# Editing a nanobody against PqqD

The target is coenzyme PQQ synthesis protein D (PqqD) from Leucobacter exalbidus.

Target sequence: MMWRRAEVASVESLERAAVMPLSGDLSHPPLVLERQAAAVWHVLRTEPRAEADIVADVAQLYGVDSALIAEDVRAFLAELAQQGLALVE

Starting nanobody, numbered sequentially: EVQLVESGGGLVQAGGSLRLSCVASGITFTLKFMAWYRQPPGNERDWVATIFGTNTSYADSVKGRFTVSRDNAKNTLYLQMNSLEPEDTATYYCWDVERDIWGQGTLVTVSS

Backbone model:
Amino acid sequence: MMWRRAEVASVESLERAAVMPLSGDLSHPPLVLERQAAAVWHVLRTEPRAEADIVADVAQLYGVDSALIAEDVRAFLAELAQQGLALVE
Amino acid sequence: EVQLVESGGGLVQAGGSLRLSCVASGITFTLKFMAWYRQPPGNERDWVATIFGTNTSYADSVKGRFTVSRDNAKNTLYLQMNSLEPEDTATYYCWDVERDIWGQGTLVTVSS
């Protein structure tokens, strides 16, 4: 799967991102991402990235094996997509 | 220290209007990313509206009836509530989303 950021407004720091979608269904509350979820958001870009590359980048940030976090990263990506903050392609 | 204080709540008949205010103190910056939430009696806190710069968004239940706005000169966030219904009864909170700061809340009671 390939993932990218949707069109959003955001204020970001290393461990926290506050994000609001700017397109699509705008009947969503703002999303506040902390710690691991913020890290996943931080490595997403406007251009599509392979899920494996996203997992690898997050794993490198935490100094852990990609296999240990792959399922959690995918769950975060799916949640972002459900909220209109990420797009799967 | 940044503090948010809501006001303007009270008792109003169904079909009526209220304007809530949220005044920020202790700040040297603009209130860029703000939201209104409400907590009905005995229930969870629910999202109402968001403002980020000039962008606004609303929960489906309040669209067309509620308007969020901001006066940066007064460091004040507003919620204009029209066509109020009994199900709008709740404590209303403002939230500085960027700084994760909540106000104390203001009670709105809508009677039939």

All structures and effects on binding are computational predictions, not measurements.

## p.Phe33Gly, p.Thr56Lys, p.Ser57Asp

Problem: Any binding benefit from these edits to the starting nanobody?

Solution: None, they are a large predicted liability. Binder Phe33, in CDR1, originally packs against target Ala18, Val19, Met20 and Pro30. Glycine probably leaves that greasy patch uncovered, though the new CDR2 charges may also hurt. No reliable pose emerges.

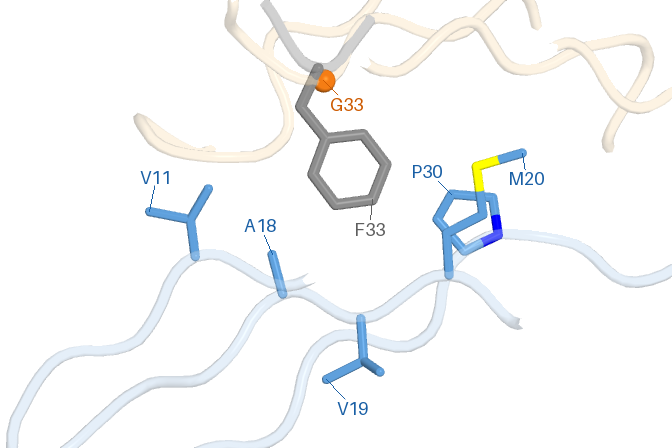
p.Phe33Gly overlaid on the earlier pose near target Met20 and Pro30, with old side chains gray, new ones orange and target residues blue. These views use one predicted model apiece and draw its polar contacts as dashes; the text goes by what most predictions agree on, which may be fewer bonds.

## p.Phe33Tyr, p.Thr50Phe, p.Arg99Lys

Problem: Do these edits favour or disfavour binding?

Solution: They strongly disfavour predicted binding, leaving placement uncertain. Binder Phe33 and Thr50 both start against target Pro30, so enlarging both may crowd it. Binder Arg99 only grazed target Arg16.

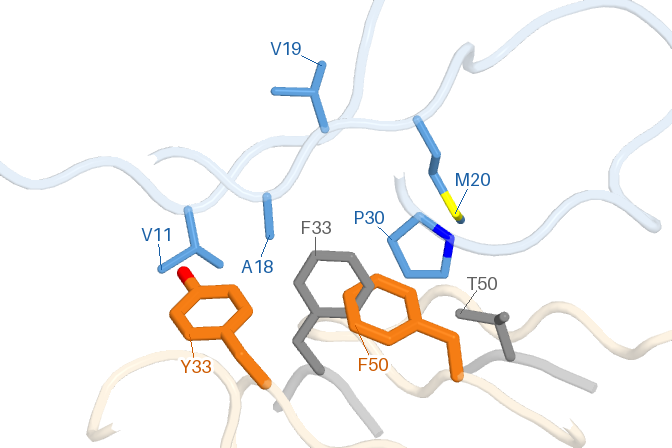
p.Phe33Tyr and p.Thr50Phe near target Met20 and Pro30.

## p.Phe33Ile, p.Thr56Ile

Problem: How would this pair change engagement with the target?

Solution: Predicted engagement weakens sharply. Isoleucine keeps binder position 33 hydrophobic, and binder Thr56 merely brushed target Met20. Without a dependable pose, the cause is unclear.

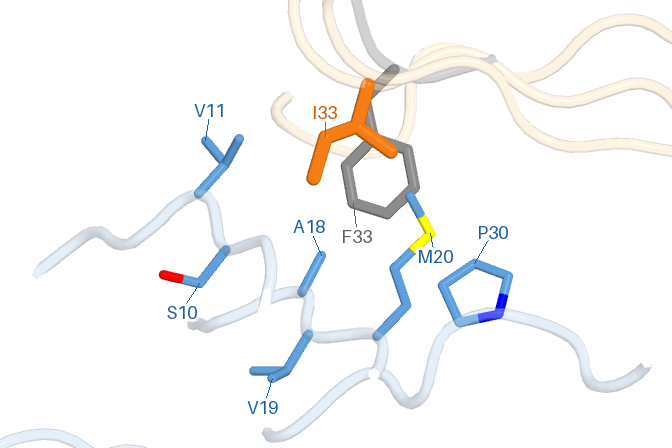
p.Phe33Ile near target Ala18, Val19 and Met20.

## p.Tyr58Pro, p.Val97Thr, p.Asp100Gln

Problem: Any binding benefit here?

Solution: None, the predicted cost is large and the pose unresolved. In CDR3, binder Val97 packed on target Pro30 and made a backbone hydrogen bond to target Arg16. Polar threonine may suit that spot poorly, or proline may distort CDR2, outweighing any relief from removing binder Asp100's charge near target Glu34.

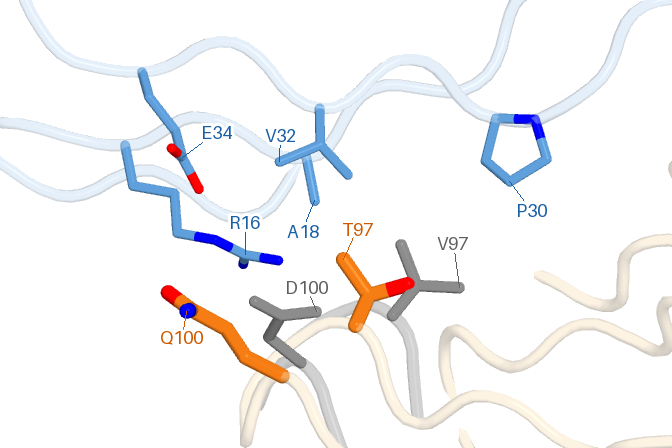
p.Val97Thr and p.Asp100Gln overlaid on the earlier pose near target Arg16, Pro30 and Glu34.

## p.Phe33Val, p.Phe52Trp, p.Asn55Ser

Problem: Is binding favoured or disfavoured?

Solution: It is heavily disfavoured in the prediction, with no settled pose. Binder Phe52, in CDR2, lay against target Ala9, Ser10, Val11 and Met20, and binder Asn55 against target Leu22. Resizing both, along with position 33, may spoil the fit.

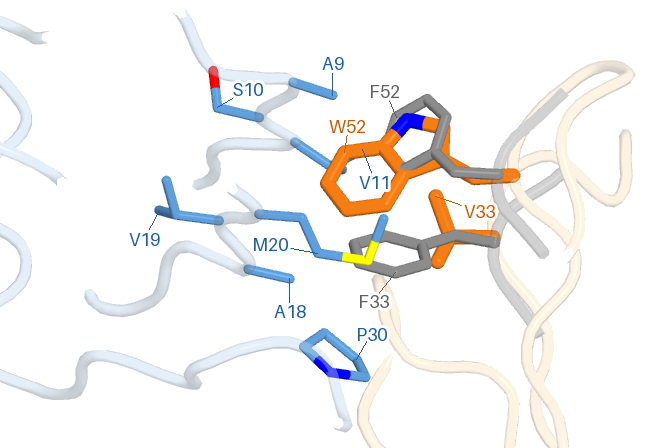
p.Phe52Trp and p.Phe33Val near target Ala9, Val11 and Met20.

## p.Phe33Leu, p.Thr56Ala, p.Ser57Asp

Problem: How would engagement change?

Solution: It is predicted to weaken greatly, with no trustworthy placement. Leucine preserves hydrophobicity, but aspartate puts charge where binder Ser57 touched target Leu26, a plausible but unisolated cost.

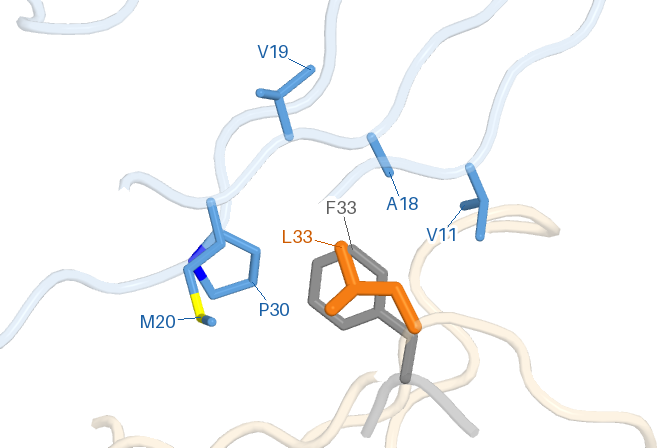
p.Phe33Leu near target Val19, Met20 and Pro30.

## p.Thr30Ser, p.Phe33Ile, p.Glu98Leu

Problem: Does this combination bring any binding benefit?

Solution: No, it is a major predicted liability. Binder Thr30 had no stable contact, while binder Glu98 packed on target Val11, a reasonable partner for leucine. No credible pose remains to explain the loss.

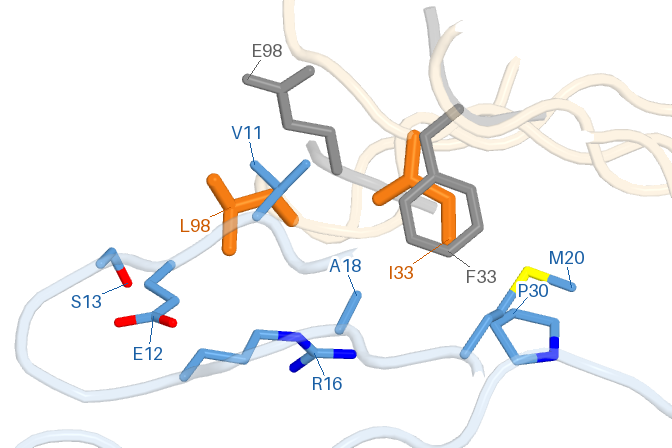
p.Phe33Ile and p.Glu98Leu near target Val11, Arg16 and Ala18.

## p.Phe33Pro, p.Thr50Ala, p.Arg99Ser

Problem: Do these edits favour binding or disfavour it?

Solution: They greatly disfavour modelled binding, and the pose is uncertain. Shrinking binder residues 33 and 50 may uncover target Pro30, and proline could strain the backbone. The starting nanobody remains the best design so far.

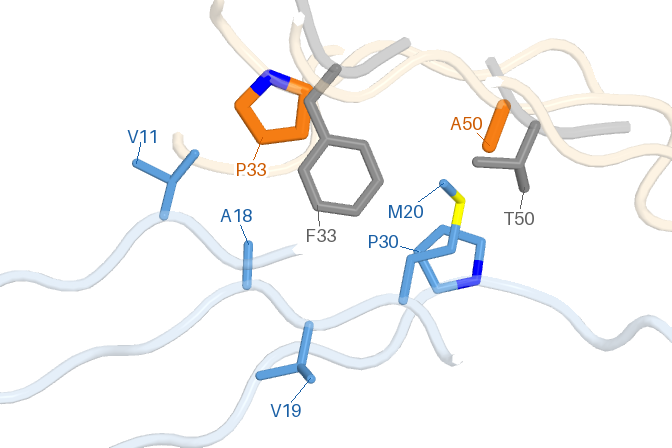
p.Phe33Pro and p.Thr50Ala near target Met20 and Pro30.

## p.Phe52Trp, p.Ser57Gln, p.Tyr58His

Problem: How would these CDR2 edits change engagement?

Solution: Computed engagement falls steeply, without a clear pose. Larger side chains may crowd target Met20 and Leu26, which binder Phe52 and Ser57 respectively touched. Binder Tyr58 only skimmed target Leu26 and Ser27.

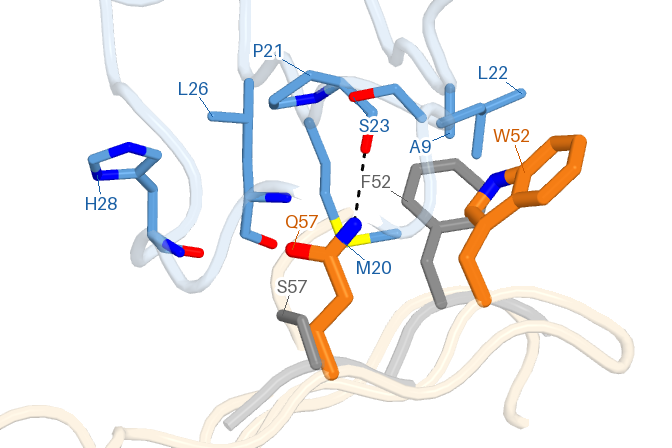
p.Phe52Trp and p.Ser57Gln near target Ala9, Met20 and Leu26.

## p.Lys32Tyr, p.Ser57Ala, p.Glu98Leu

Problem: Any binding benefit from this trio?

Solution: Yes, a predicted benefit, and all three edits carry forward in the best design so far. Binder Tyr32 packs on target Val11, where lysine had no steady contact. Binder Leu98 keeps glutamate's contact with target Val11 and backbone bond to Arg16, and adds packing on target Glu12 and Arg16. Binder Ala57 still touches target Leu26.

Elsewhere, binder Phe33 reaches target Val11 as binder Phe52 leaves it, and binder Asp100 now forms a salt bridge with target Arg16. More nonpolar cover around that valine may explain the gain, though no edit is isolated.

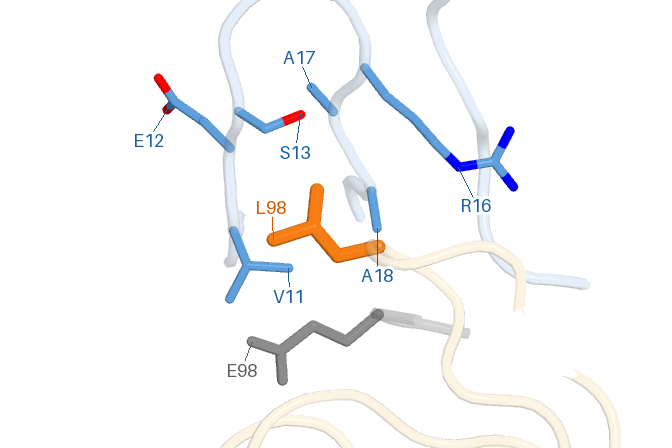
p.Glu98Leu near target Val11, Glu12 and Arg16.

## p.Phe33Met, p.Trp95Arg

Problem: Does this pair favour or disfavour binding?

Solution: It disfavours predicted binding relative to the best design so far. Binder Met33 keeps target Ala18, Val19 and Met20 but loses Val11 and Pro30. Replacing the lightly touching binder Trp95 with arginine puts positive charge beside target Arg16. Repulsion may explain why that residue loses its backbone bond to binder Val97 and its salt bridge to binder Asp100.

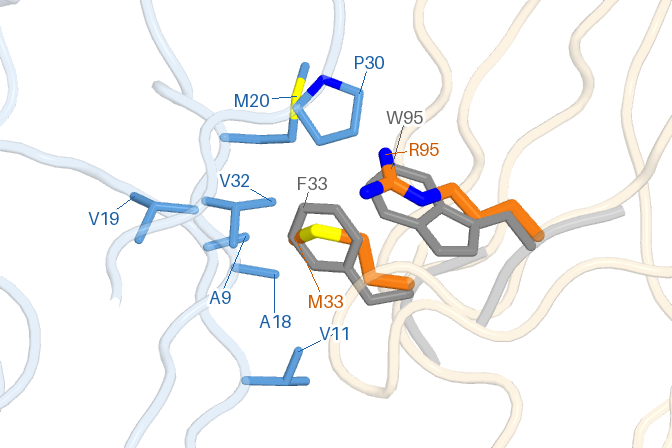
p.Phe33Met and p.Trp95Arg near target Met20, Pro30 and Val32.

## p.Phe52Leu, p.Asp100Glu

Problem: How would these edits alter engagement?

Solution: They weaken it greatly in the prediction. Binder Leu52 retains target Ala9 and Met20 and adds Ser10. Binder Glu100 keeps the salt bridge to target Arg16 but stops packing against it and approaches the like-charged target Glu34. That repulsion may contribute, as may the lost hydrogen bond from binder Asp60 to target Ser27.

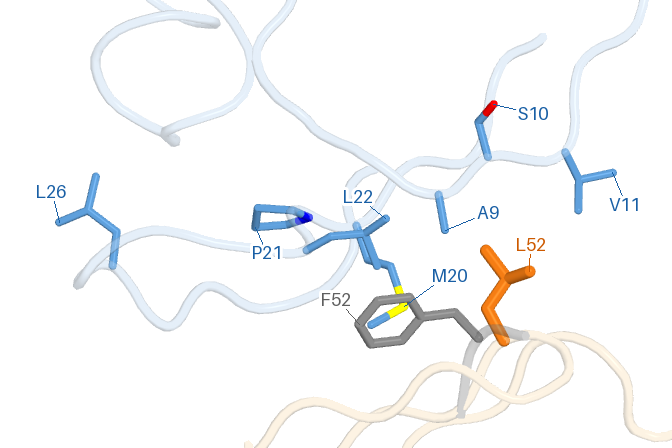
p.Phe52Leu near target Ala9, Ser10 and Met20.

## p.Thr30Ser, p.Phe33Ile, p.Thr56Ile

Problem: Is there any binding benefit?

Solution: None, they are a predicted liability. Binder Ile33 trades target Pro30 for Ser10, keeping Val11, Ala18, Val19 and Met20. Binder positions 30 and 56 make no lasting contact before or after, so the contacts leave the decline largely unexplained.

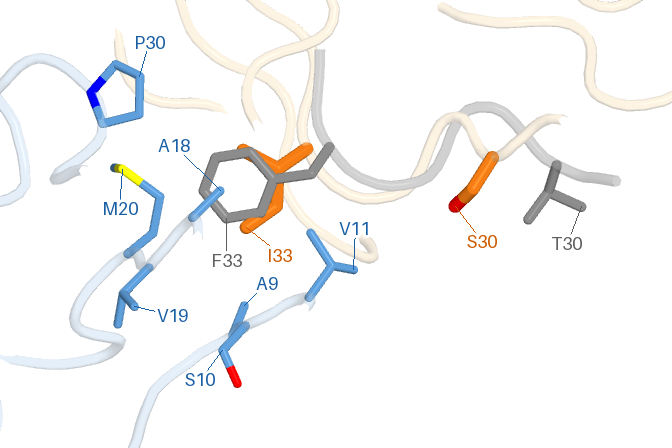
p.Phe33Ile and p.Thr30Ser, with target Ser10, Val11 and Met20.

## p.Phe33Ile, p.Thr56Ile, p.Arg99Asn

Problem: Is binding favoured or disfavoured by this set?

Solution: It is strongly disfavoured in the prediction. Of the replaced binder residues, only Phe33 touched the target steadily, and no reliable pose survives to show what changes.

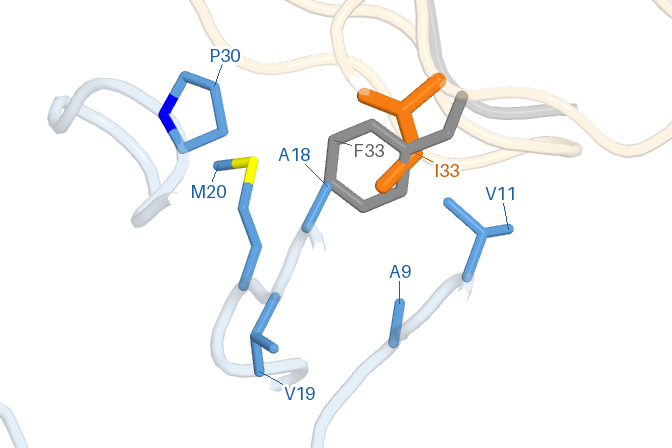
p.Phe33Ile near target Val11, Ala18 and Met20.

## p.Phe29Ile, p.Phe33Ile

Problem: How would these CDR1 edits change engagement?

Solution: They strengthen predicted engagement, and both join the best design so far. Binder Ile33 holds target Val11, Ala18 and Val19 but releases Met20 and Pro30. Binder Thr50 and Asn55 pick up target Met20, while binder Phe52 leaves it for Val11.

Binder position 29 has no steady target contact either way. Since Ile33 fared poorly in other combinations, Ile29 may help by reshaping the loop, or the other partner edits may have been costly.

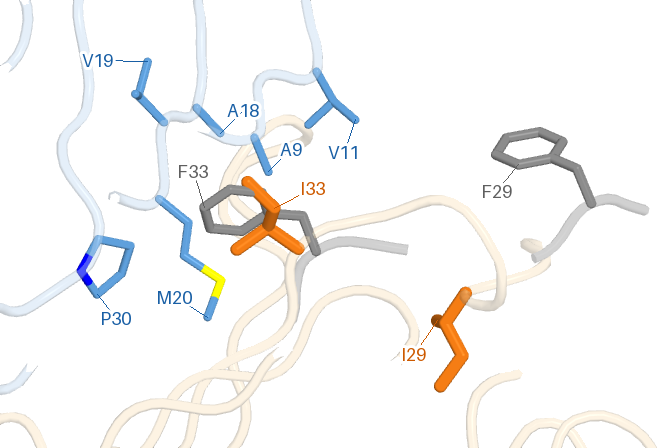
p.Phe33Ile and p.Phe29Ile, with target Val11, Ala18 and Val19.

## p.Thr50Phe, p.Thr56Ile, p.Asp100Phe

Problem: Any binding benefit from these hydrophobic replacements?

Solution: None, the predicted penalty is large and placement unreliable. Binder Phe100 cannot make aspartate's salt bridge to target Arg16, and a ring may not fit where binder Thr50 met target Met20 and Pro30.

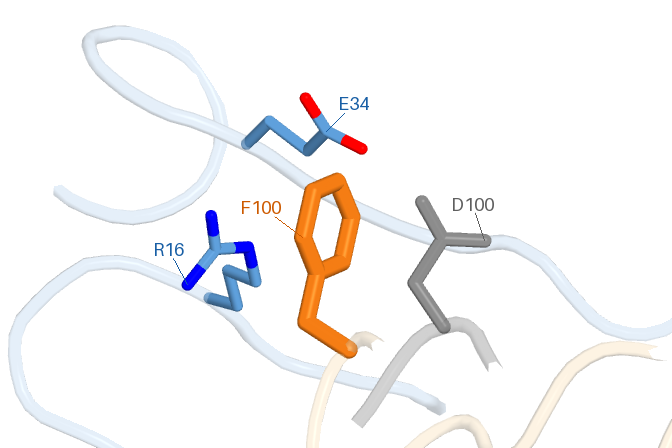
p.Asp100Phe near target Arg16 and Glu34.

## p.Thr56Ile, p.Tyr58Leu, p.Arg99Asn

Problem: Do these edits favour or disfavour binding?

Solution: They favour predicted binding, and all are kept. Binder Leu58 makes a backbone hydrogen bond to target Ser27, which tyrosine only grazed. Binder Asp60 adds another as binder Lys63 loses its bond to that serine. Leucine may let the backbones settle closer, though its effect is not isolated. Binder Ile56 still just brushes target Met20, and binder position 99 stays without steady contact.

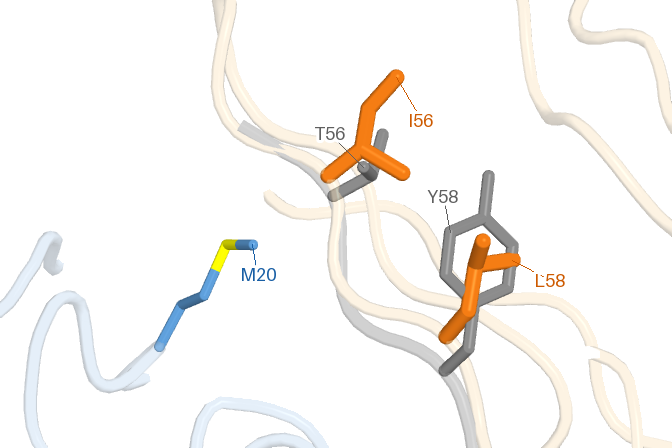
p.Tyr58Leu and p.Thr56Ile, with target Met20.

## What PqqD wants from a binder

That last design is the best overall, predicted to bind far better than the start and with a confidently modelled interface.

Final sequence: EVQLVESGGGLVQAGGSLRLSCVASGITITLYIMAWYRQPPGNERDWVATIFGTNIALADSVKGRFTVSRDNAKNTLYLQMNSLEPEDTATYYCWDVLNDIWGQGTLVTVSS

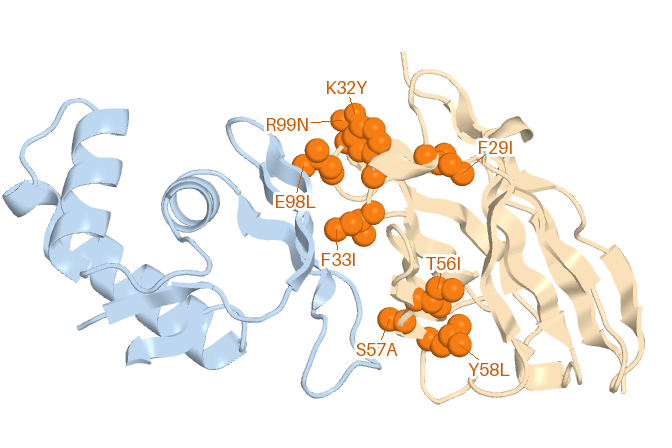
The final complex, with the target pale blue, the binder pale orange and side chains that differ from the start as orange spheres.

The predictions favour hydrophobic cover on the target strands around Val11 and Ala18, supplied by binder Tyr32, Ile33, Phe52, Val97 and Leu98. Target Arg16 takes backbone bonds from binder residues 97 and 98 and a salt bridge from the short, acidic Asp100, while binder Trp95 rests on target Val32.

Along the target's Ser27 to Pro30 loop, they favour keeping aromatic framework Trp47 for packing, compact Thr50 against target Pro30, and hydrogen bonds from binder Leu58 and Asp60 to target Ser27.

Combinations to avoid, by these predictions, put positive charge near target Arg16, a longer acid near target Glu34, or extra bulk at binder positions 50 and 52. Context matters too: Ile33, Ile56 and Asn99 fare badly as a trio, yet all belong to the best design alongside Ile29 and Leu58.